# Minibinder interface with a PemK-like, MazF-like toxin

The target was a PemK-like, MazF-like toxin of a type II toxin-antitoxin system.

Target sequence: MKKGDIVLVAFPFSDGPVKKLRPAVVLVSEDGYGDVCLSFVTSRLQRRSEFCIVLQTTAKSGLKAPSMVQLNKIVTLHRDHIQGQIGTVGMAEIQSIDAMLLEMFQL

Starting binder sequence: MDAEEAKRVSIKAMEVFLEDNPEDKNIQELLEEYKNGEDVTASDLAQIYWLGQEEPSLSPKLIAVLMELLKLIEEANAQ

Modelled complex:
């Protein structure tokens, strides 16, 4: 699992009528404790903000719907919450993600 | 996971989604791909489930089909 991978995340703590399952982009690969830093993906394009990067529906990404990663919605989770890999983002998308992270964190 | 059941439930779920979102061209195209014989993968099941979850209001009909999808997703993960 590496930066730019698109993974499926399960949320066993949901109180709703259905289990939460969401794609996310890996920002920081697994540390020595098994923790991974992720940003969530949404198909709801009307939720676009300045922190969103559009993700392409390609064979490499594996995404089935027009999507964006919401870089301001960061979570750290143990790898056991990751149920599989959908694909990976492209080179141009990594560059956009990096640029947005620098701007967002004022680096 | 039973491939025929996975396709049947996936088609059902996309049809339920389109009842509330009849102008969604992406789901229309995806539905036609599976109706024309494309196989449903475990990733496909999970993404169809995810797309249904993003509805701002989960009707009882949508909840029922999402629960069917989740059962298949869990069977696929358990192998």
């Amino acid at each position: 699992m590496k930066k730019g991978d698109i993974v499926l995340v399960a949320f066993p703590f949901s109180d709703g009528p259905v289990k939460k399952l969401r794609p996310a982009v890996v920002l920081v690969s697994e540390d020595g404790y098994g923790d991974v830093c992720l940003s969530f993906v949404t198909s709801r394009l009307q939720r676009r903000s300045e922190f969103c990067i559009v993700l392409q529906t390609t064979a490499k990404s594996g995404l089935k719907a027009p999507s964006m990663v919401q870089l301001n919605k960061i979570v750290t989770l143990h790898r056991d919450h990751i149920q599989g890999q959908i694909g990976t983002v492209g080179m141009a998308e990594i560059q956009s993600i990096d640029a947005m992270l620098l701007e967002m964190f004022q680096l | 996971m039973d491939a025929e059941e996975a396709k049947r439930v996936s088609i059902k779920a996309m049809e339920v989604f389109l009842e509330d979102n009849p102008e969604d061209k992406n789901i229309q195209e995806l539905l036609e791909e599976y109706k024309n014989g494309e196989d449903v993968t475990a990733s496909d099941l999970a993404q169809i489930y995810w797309l249904g979850q993003e509805e701002p209001s989960l009707s009882p009909k949508l909840i029922a089909v999402l629960m069917e999808l989740l059962k298949l997703i869990e069977e696929a993960n358990a192998q």

All structures and binding effects described here came from computation rather than measurement.

## Helix 3 and its neighboring contacts

The first design combined Q53A, E54L and E55Q. On helix 3, Q53 had hydrogen-bonded to the target backbone at K19 and L21, and E54 to the target's T42, S43 and R44. E55, in the following loop, had only grazed R44. In this variant, the predicted bond with the target was far weaker than in the starting sequence. No reliable complex emerged. Removing so many hydrogen-bonding groups was a plausible cause, although the changes could not be separated here.

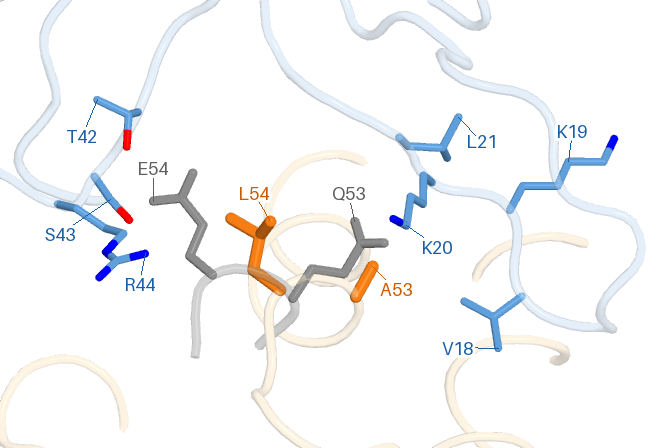
E54L and Q53A near target residues K19, L21 and T42 to R44, with old side chains in gray, new ones in orange and target residues in blue. The close-ups each come from a single predicted structure, whose polar contacts are dashed; some don't hold up in repeat predictions, and the text doesn't count them.

The next design carried N26A, A46R and E55M. N26, on helix 2, had hydrogen-bonded to the target's K64 backbone, A46 on helix 3 had rested against target L8, and E55 had brushed target R44. Versus the parent sequence, this variant was probably a much weaker binder. Its placement on the target was uncertain. Alanine could not make the side-chain hydrogen bond, and a long, charged arginine may have fitted poorly beside a leucine.

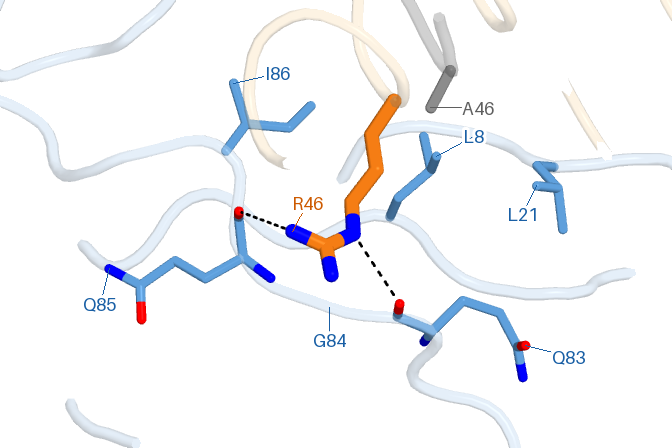
A46R with target residues including L8, L21 and I86.

N26V, L30Y and Y49F were tried together. Besides the N26 hydrogen bond, these positions had supplied contact between L30 on helix 2 and target K64, and a hydrogen bond from Y49 on helix 3 to the target's K19 backbone. For predicted binding, the set was harmful. All three replacements still touched the target, and binder E55 gained a salt bridge to target R44, but both hydrogen bonds disappeared. Nonpolar contact apparently did not make up for them.

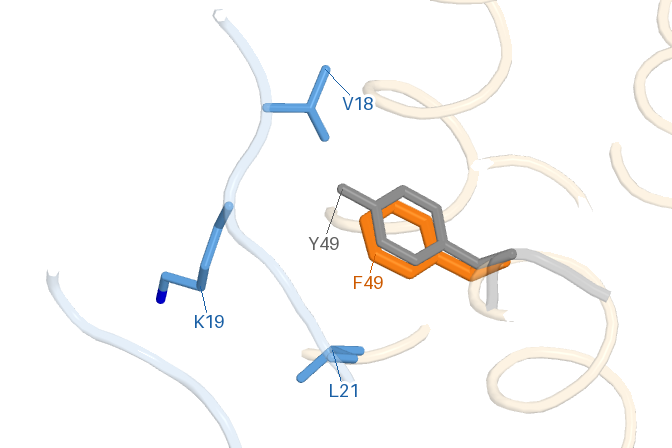
Y49F beside target residues V18, K19 and L21.

Another design joined Y49V, L51E and I63F. Y49 had lain against the target's K19 and L21, L51 on helix 3 against A65, and I63 on helix 4 against P17. With these changes, modelled binding suffered severely. The binder had no dependable position on the target. Losing an aromatic ring, putting a charge at a nonpolar contact and enlarging the residue beside the proline could each have contributed.

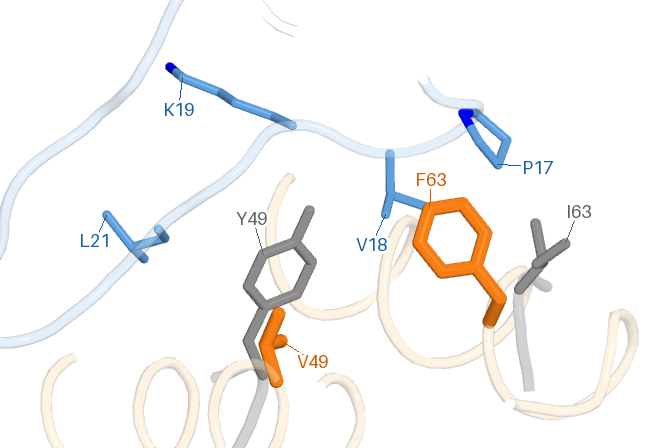
Y49V and I63F, laid onto the earlier design's pose, with target residues P17, V18, K19 and L21.

Q47Y, M67N and I73F followed. Q47, on helix 3, had hydrogen-bonded to the target backbone at G62 and K64. On helix 4, M67 had skimmed target V18 and I73 had touched target L21. The variant was expected to leave the binder far less able to bind the target. Its bound arrangement remained unresolved. Tyrosine could hardly reproduce the paired hydrogen bonds of a glutamine amide, which made Q47Y a reasonable but unproven suspect. None of the changes so far was kept.

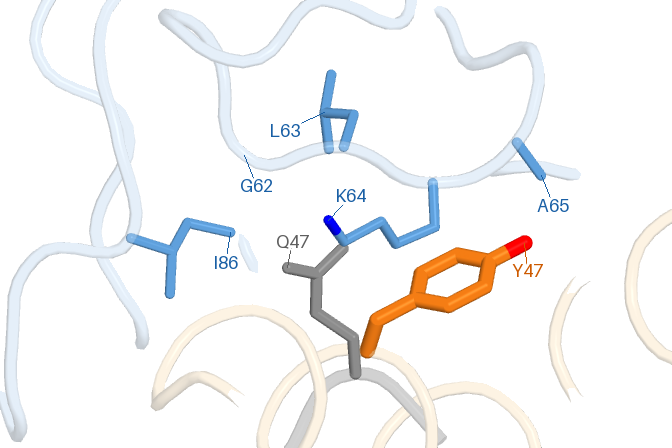
Q47Y with target residues G62 to A65 and I86.

## Helix 3, the following loop and the end of helix 4

L51I altered only the leucine that had touched target A65. In the L51I variant, the computed bond with the target was stronger than in the parent sequence. Isoleucine kept that contact, while binder E55 gained a salt bridge to target R44 and binder N26 lost touch with A65. The branched side chain may have seated the end of helix 3 a little differently, though the contacts did not settle the reason. L51I entered the parent sequence.

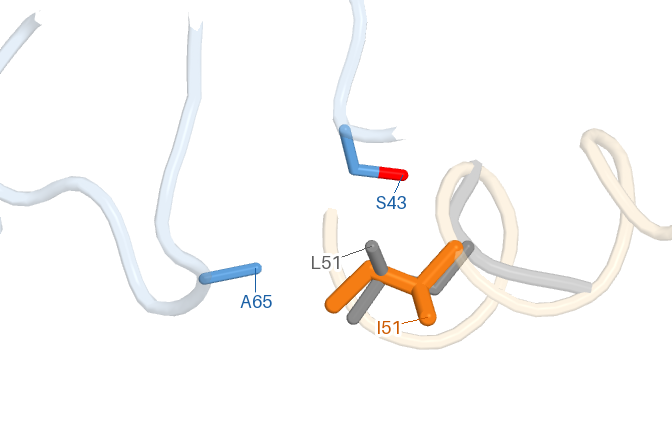
L51I beside target residues S43 and A65.

The next design combined S43D, E55G and L66E. The binder's S43, on helix 3, had made marginal contact with target I86, as had L66 on helix 4 with target V18. E55 had held the salt bridge to R44. Versus the parent sequence, this variant was probably the weaker binder by a wide margin. No trustworthy binding mode was found. It had placed two acids near hydrophobic target residues and removed a charge pair, any of which might have been costly.

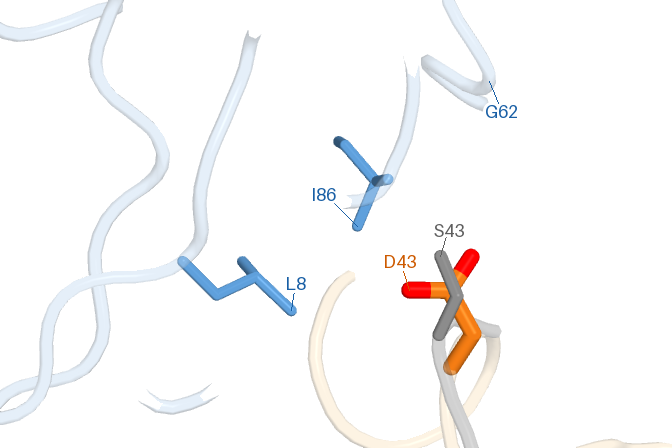
Binder change S43D with target residues L8, G62 and I86.

N77D changed a residue near the end of helix 4 that, in this parent sequence, only just reached target Q83. For predicted binding, N77D was essentially inconsequential. Aspartate made the same faint contact, suggesting that this edge of the interface was exposed enough to accept a charge. The change was not retained.

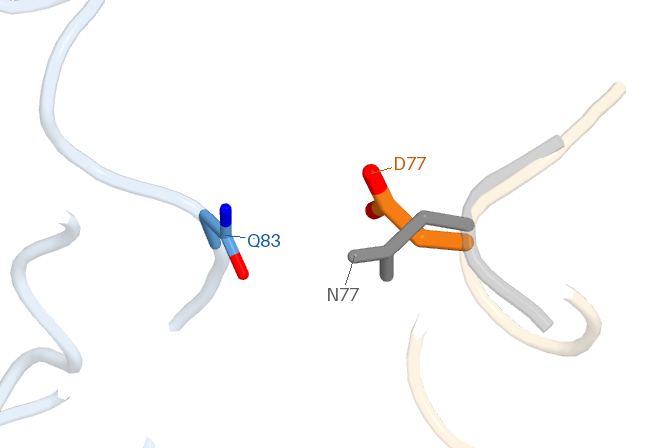
N77D next to target residue Q83.

E55R reversed the charge of the loop residue that had paired with target R44. With E55R, modelled binding suffered. The salt bridge gave way to a glancing contact, and binder E54 lost some contact with target T42. Repulsion between the two arginines was the likely reason, and E55 stayed.

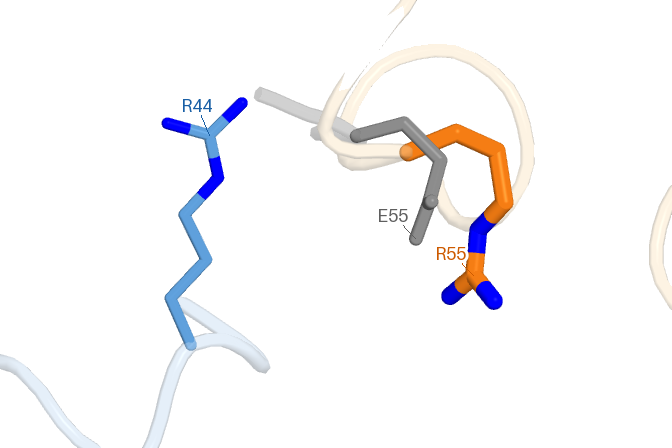
E55R next to target residue R44.

Q53R, E54Q and P56L came as a set. Q53 had bonded to the target's K19 and L21 backbone, and P56 in the loop had grazed target R44. E54 had hydrogen-bonded to target T42 and S43 and, in this parent sequence, formed a salt bridge with R47. The variant was predicted to leave the binder much less able to bind. The model could not place it with confidence. Adding a positive charge and removing a negative one probably suited this lysine- and arginine-rich surface poorly.

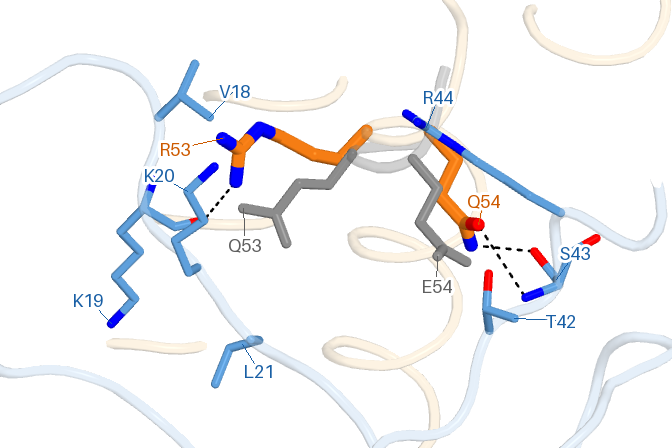
E54Q and Q53R with target residues V18 to L21 and T42 to R44.

E54L was then tested alone, replacing the glutamate that had engaged the target's T42, S43, R44 and R47. In the E54L variant, the predicted bond with the target was far weaker than in the parent sequence. Again no credible complex formed. Leucine could supply neither the side-chain hydrogen bonds nor the charge, so this change may have been enough to account for the first design's result.

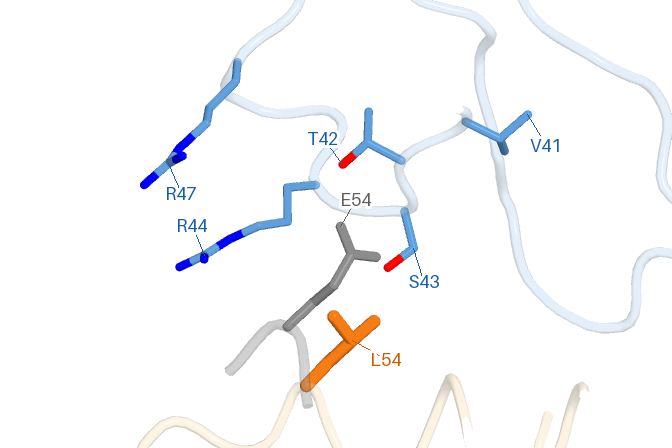
E54L with target residues V41 to R44 and R47.

## Helix 4 and the helix 3 contact face

L70Y replaced a helix 4 leucine that had lain against target K19. Versus the parent sequence, the L70Y variant was probably the stronger binder. Tyrosine kept the K19 contact, and binder L66 settled more closely against target V18. An aromatic ring offers a broad face to the hydrocarbon part of a lysine, which may have explained the gain. L70Y was carried forward.

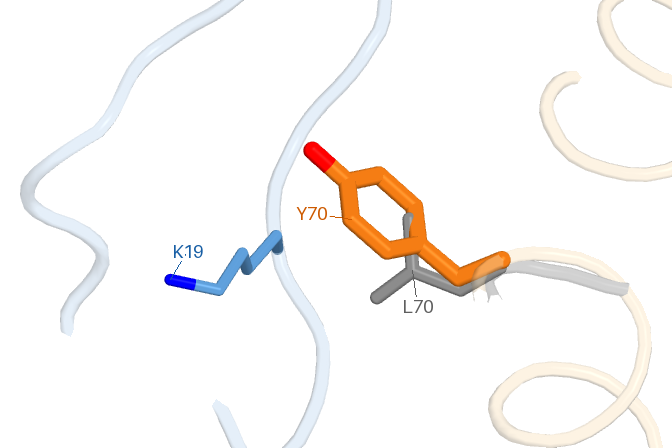
L70Y beside target residue K19.

The next design brought together Q53S, M67N and I73V. Q53 had made its hydrogen bonds to the target's K19 and L21 backbone, whereas M67 had lightly touched target V18, and I73 target L21 and Q83. For predicted binding, the combination was beneficial. S53 gave up the hydrogen bonds and merely brushed V18, N67 and V73 remained peripheral, and binder L58 gained contact with V18. Smaller side chains may have let the binder's loop approach the target, but no single change could be credited. All three joined the parent sequence.

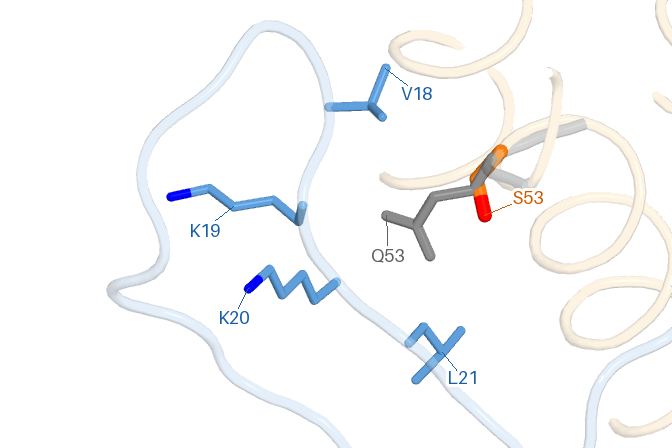
Q53S with target residues V18 to L21.

E54N put a shorter, neutral side chain in place of the glutamate that had bonded to target T42, S43 and R47. With E54N, computed binding suffered badly. Asparagine still hydrogen-bonded to S43, and its backbone to R44, but the T42 hydrogen bond and R47 salt bridge were gone. So was the bridge from binder E55 to R44. Polarity alone seemed insufficient without the reach and charge of glutamate, which was kept.

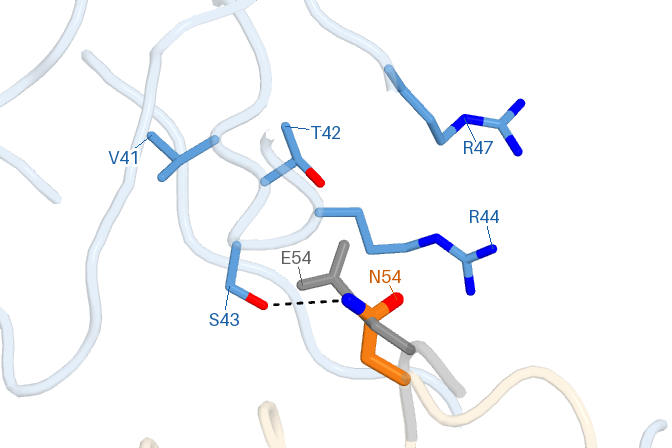
E54N with target residues V41 to R44 and R47.

N77M replaced the asparagine that now rested against target Q83. The variant was expected to leave the binder about as able to bind the target as before. Methionine made a similar contact. Together with N77D, this suggested little preference for a particular chemistry here, and N77 remained.

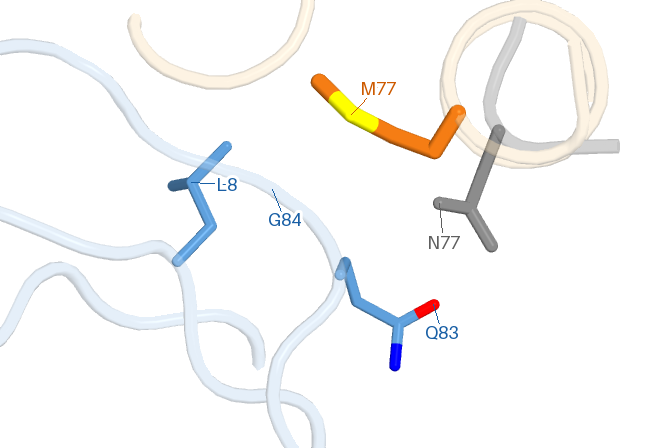
N77M with target residues L8, Q83 and G84.

V73Y enlarged a helix 4 residue that had only skirted target L21 and Q83. In the V73Y variant, the predicted bond with the target was about as strong as in the parent sequence. Both Y73 and binder Y70 now lay against L21, and binder N77 hydrogen-bonded to Q83. These added contacts brought no evident gain, for reasons the structure did not reveal, and V73 was retained.

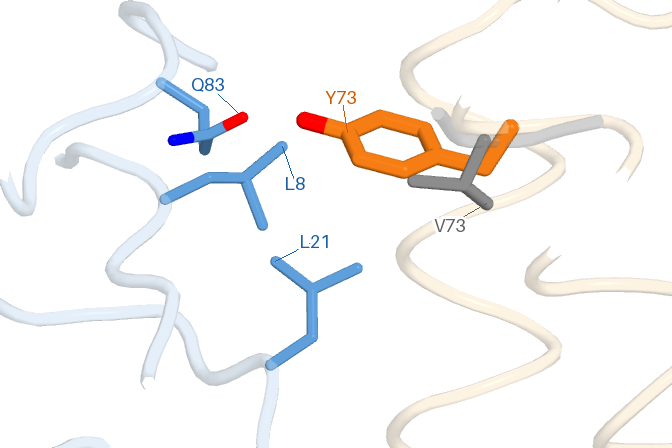
V73Y with target residues L8, L21 and Q83.

A46G removed the helix 3 methyl group that had rested on target L8. Versus the parent sequence, the A46G variant was probably the weaker binder. Glycine scarcely reached L8 or L21, and contacts from binder N26 to target A65 and binder E54 to target T42 were lost. A small gap and the poorer helix-forming tendency of glycine may both have loosened the fit, so A46 stayed.

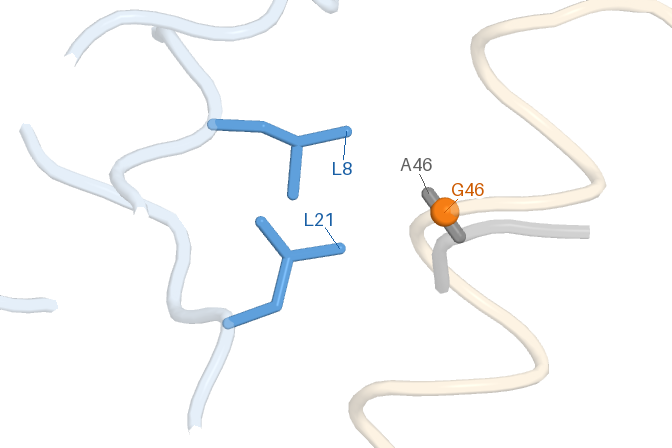
A46G beside target residues L8 and L21.

## The assembled interface

The best design carried L51I, Q53S, M67N, L70Y and I73V. It was predicted to bind far better than the starting sequence, with a confidently modelled interface.

Final binder sequence: MDAEEAKRVSIKAMEVFLEDNPEDKNIQELLEEYKNGEDVTASDLAQIYWIGSEEPSLSPKLIAVLNELYKLVEEANAQ

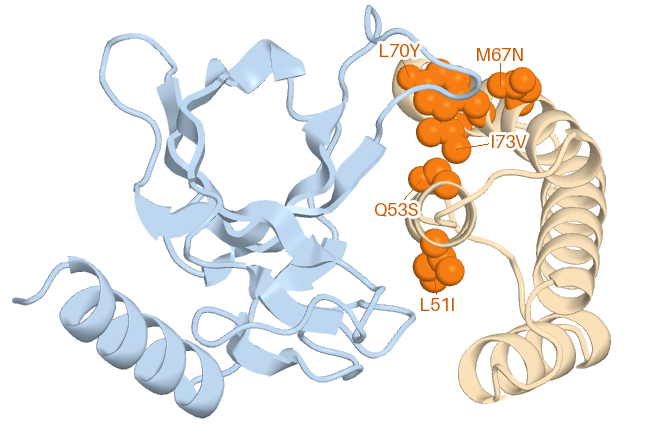
The whole final complex, with the target in pale blue, the binder in pale orange and side chains that differ from the start as orange spheres.

## What the predictions favored

The clearest preference was for acidic residues facing the target's T42 to R47 loop region. Binder position 54 needed glutamate, with neither leucine nor asparagine a substitute, and position 55 favored glutamate over arginine opposite target R44.

Along helix 3, the predictions favored alanine over glycine against target L8 and isoleucine over leucine against A65. Binder N26, Q47 and Y49 hydrogen-bonded to the target backbone and appeared worth keeping, although they were changed only in combinations. Binder D44, paired with target K64, and W50, against target P23 and V41 to S43, were never varied.

At the target's P17 to K19 loop, the favored arrangement had tyrosine at binder position 70 and hydrophobic side chains at 58, 63 and 66. The Q53 hydrogen bonds were dispensable, at least alongside M67N and I73V, and positions 73 and 77 tolerated varied side chains. The predictions argued against positive charge facing the target's arginines and, less directly, against new charges beside its hydrophobic residues.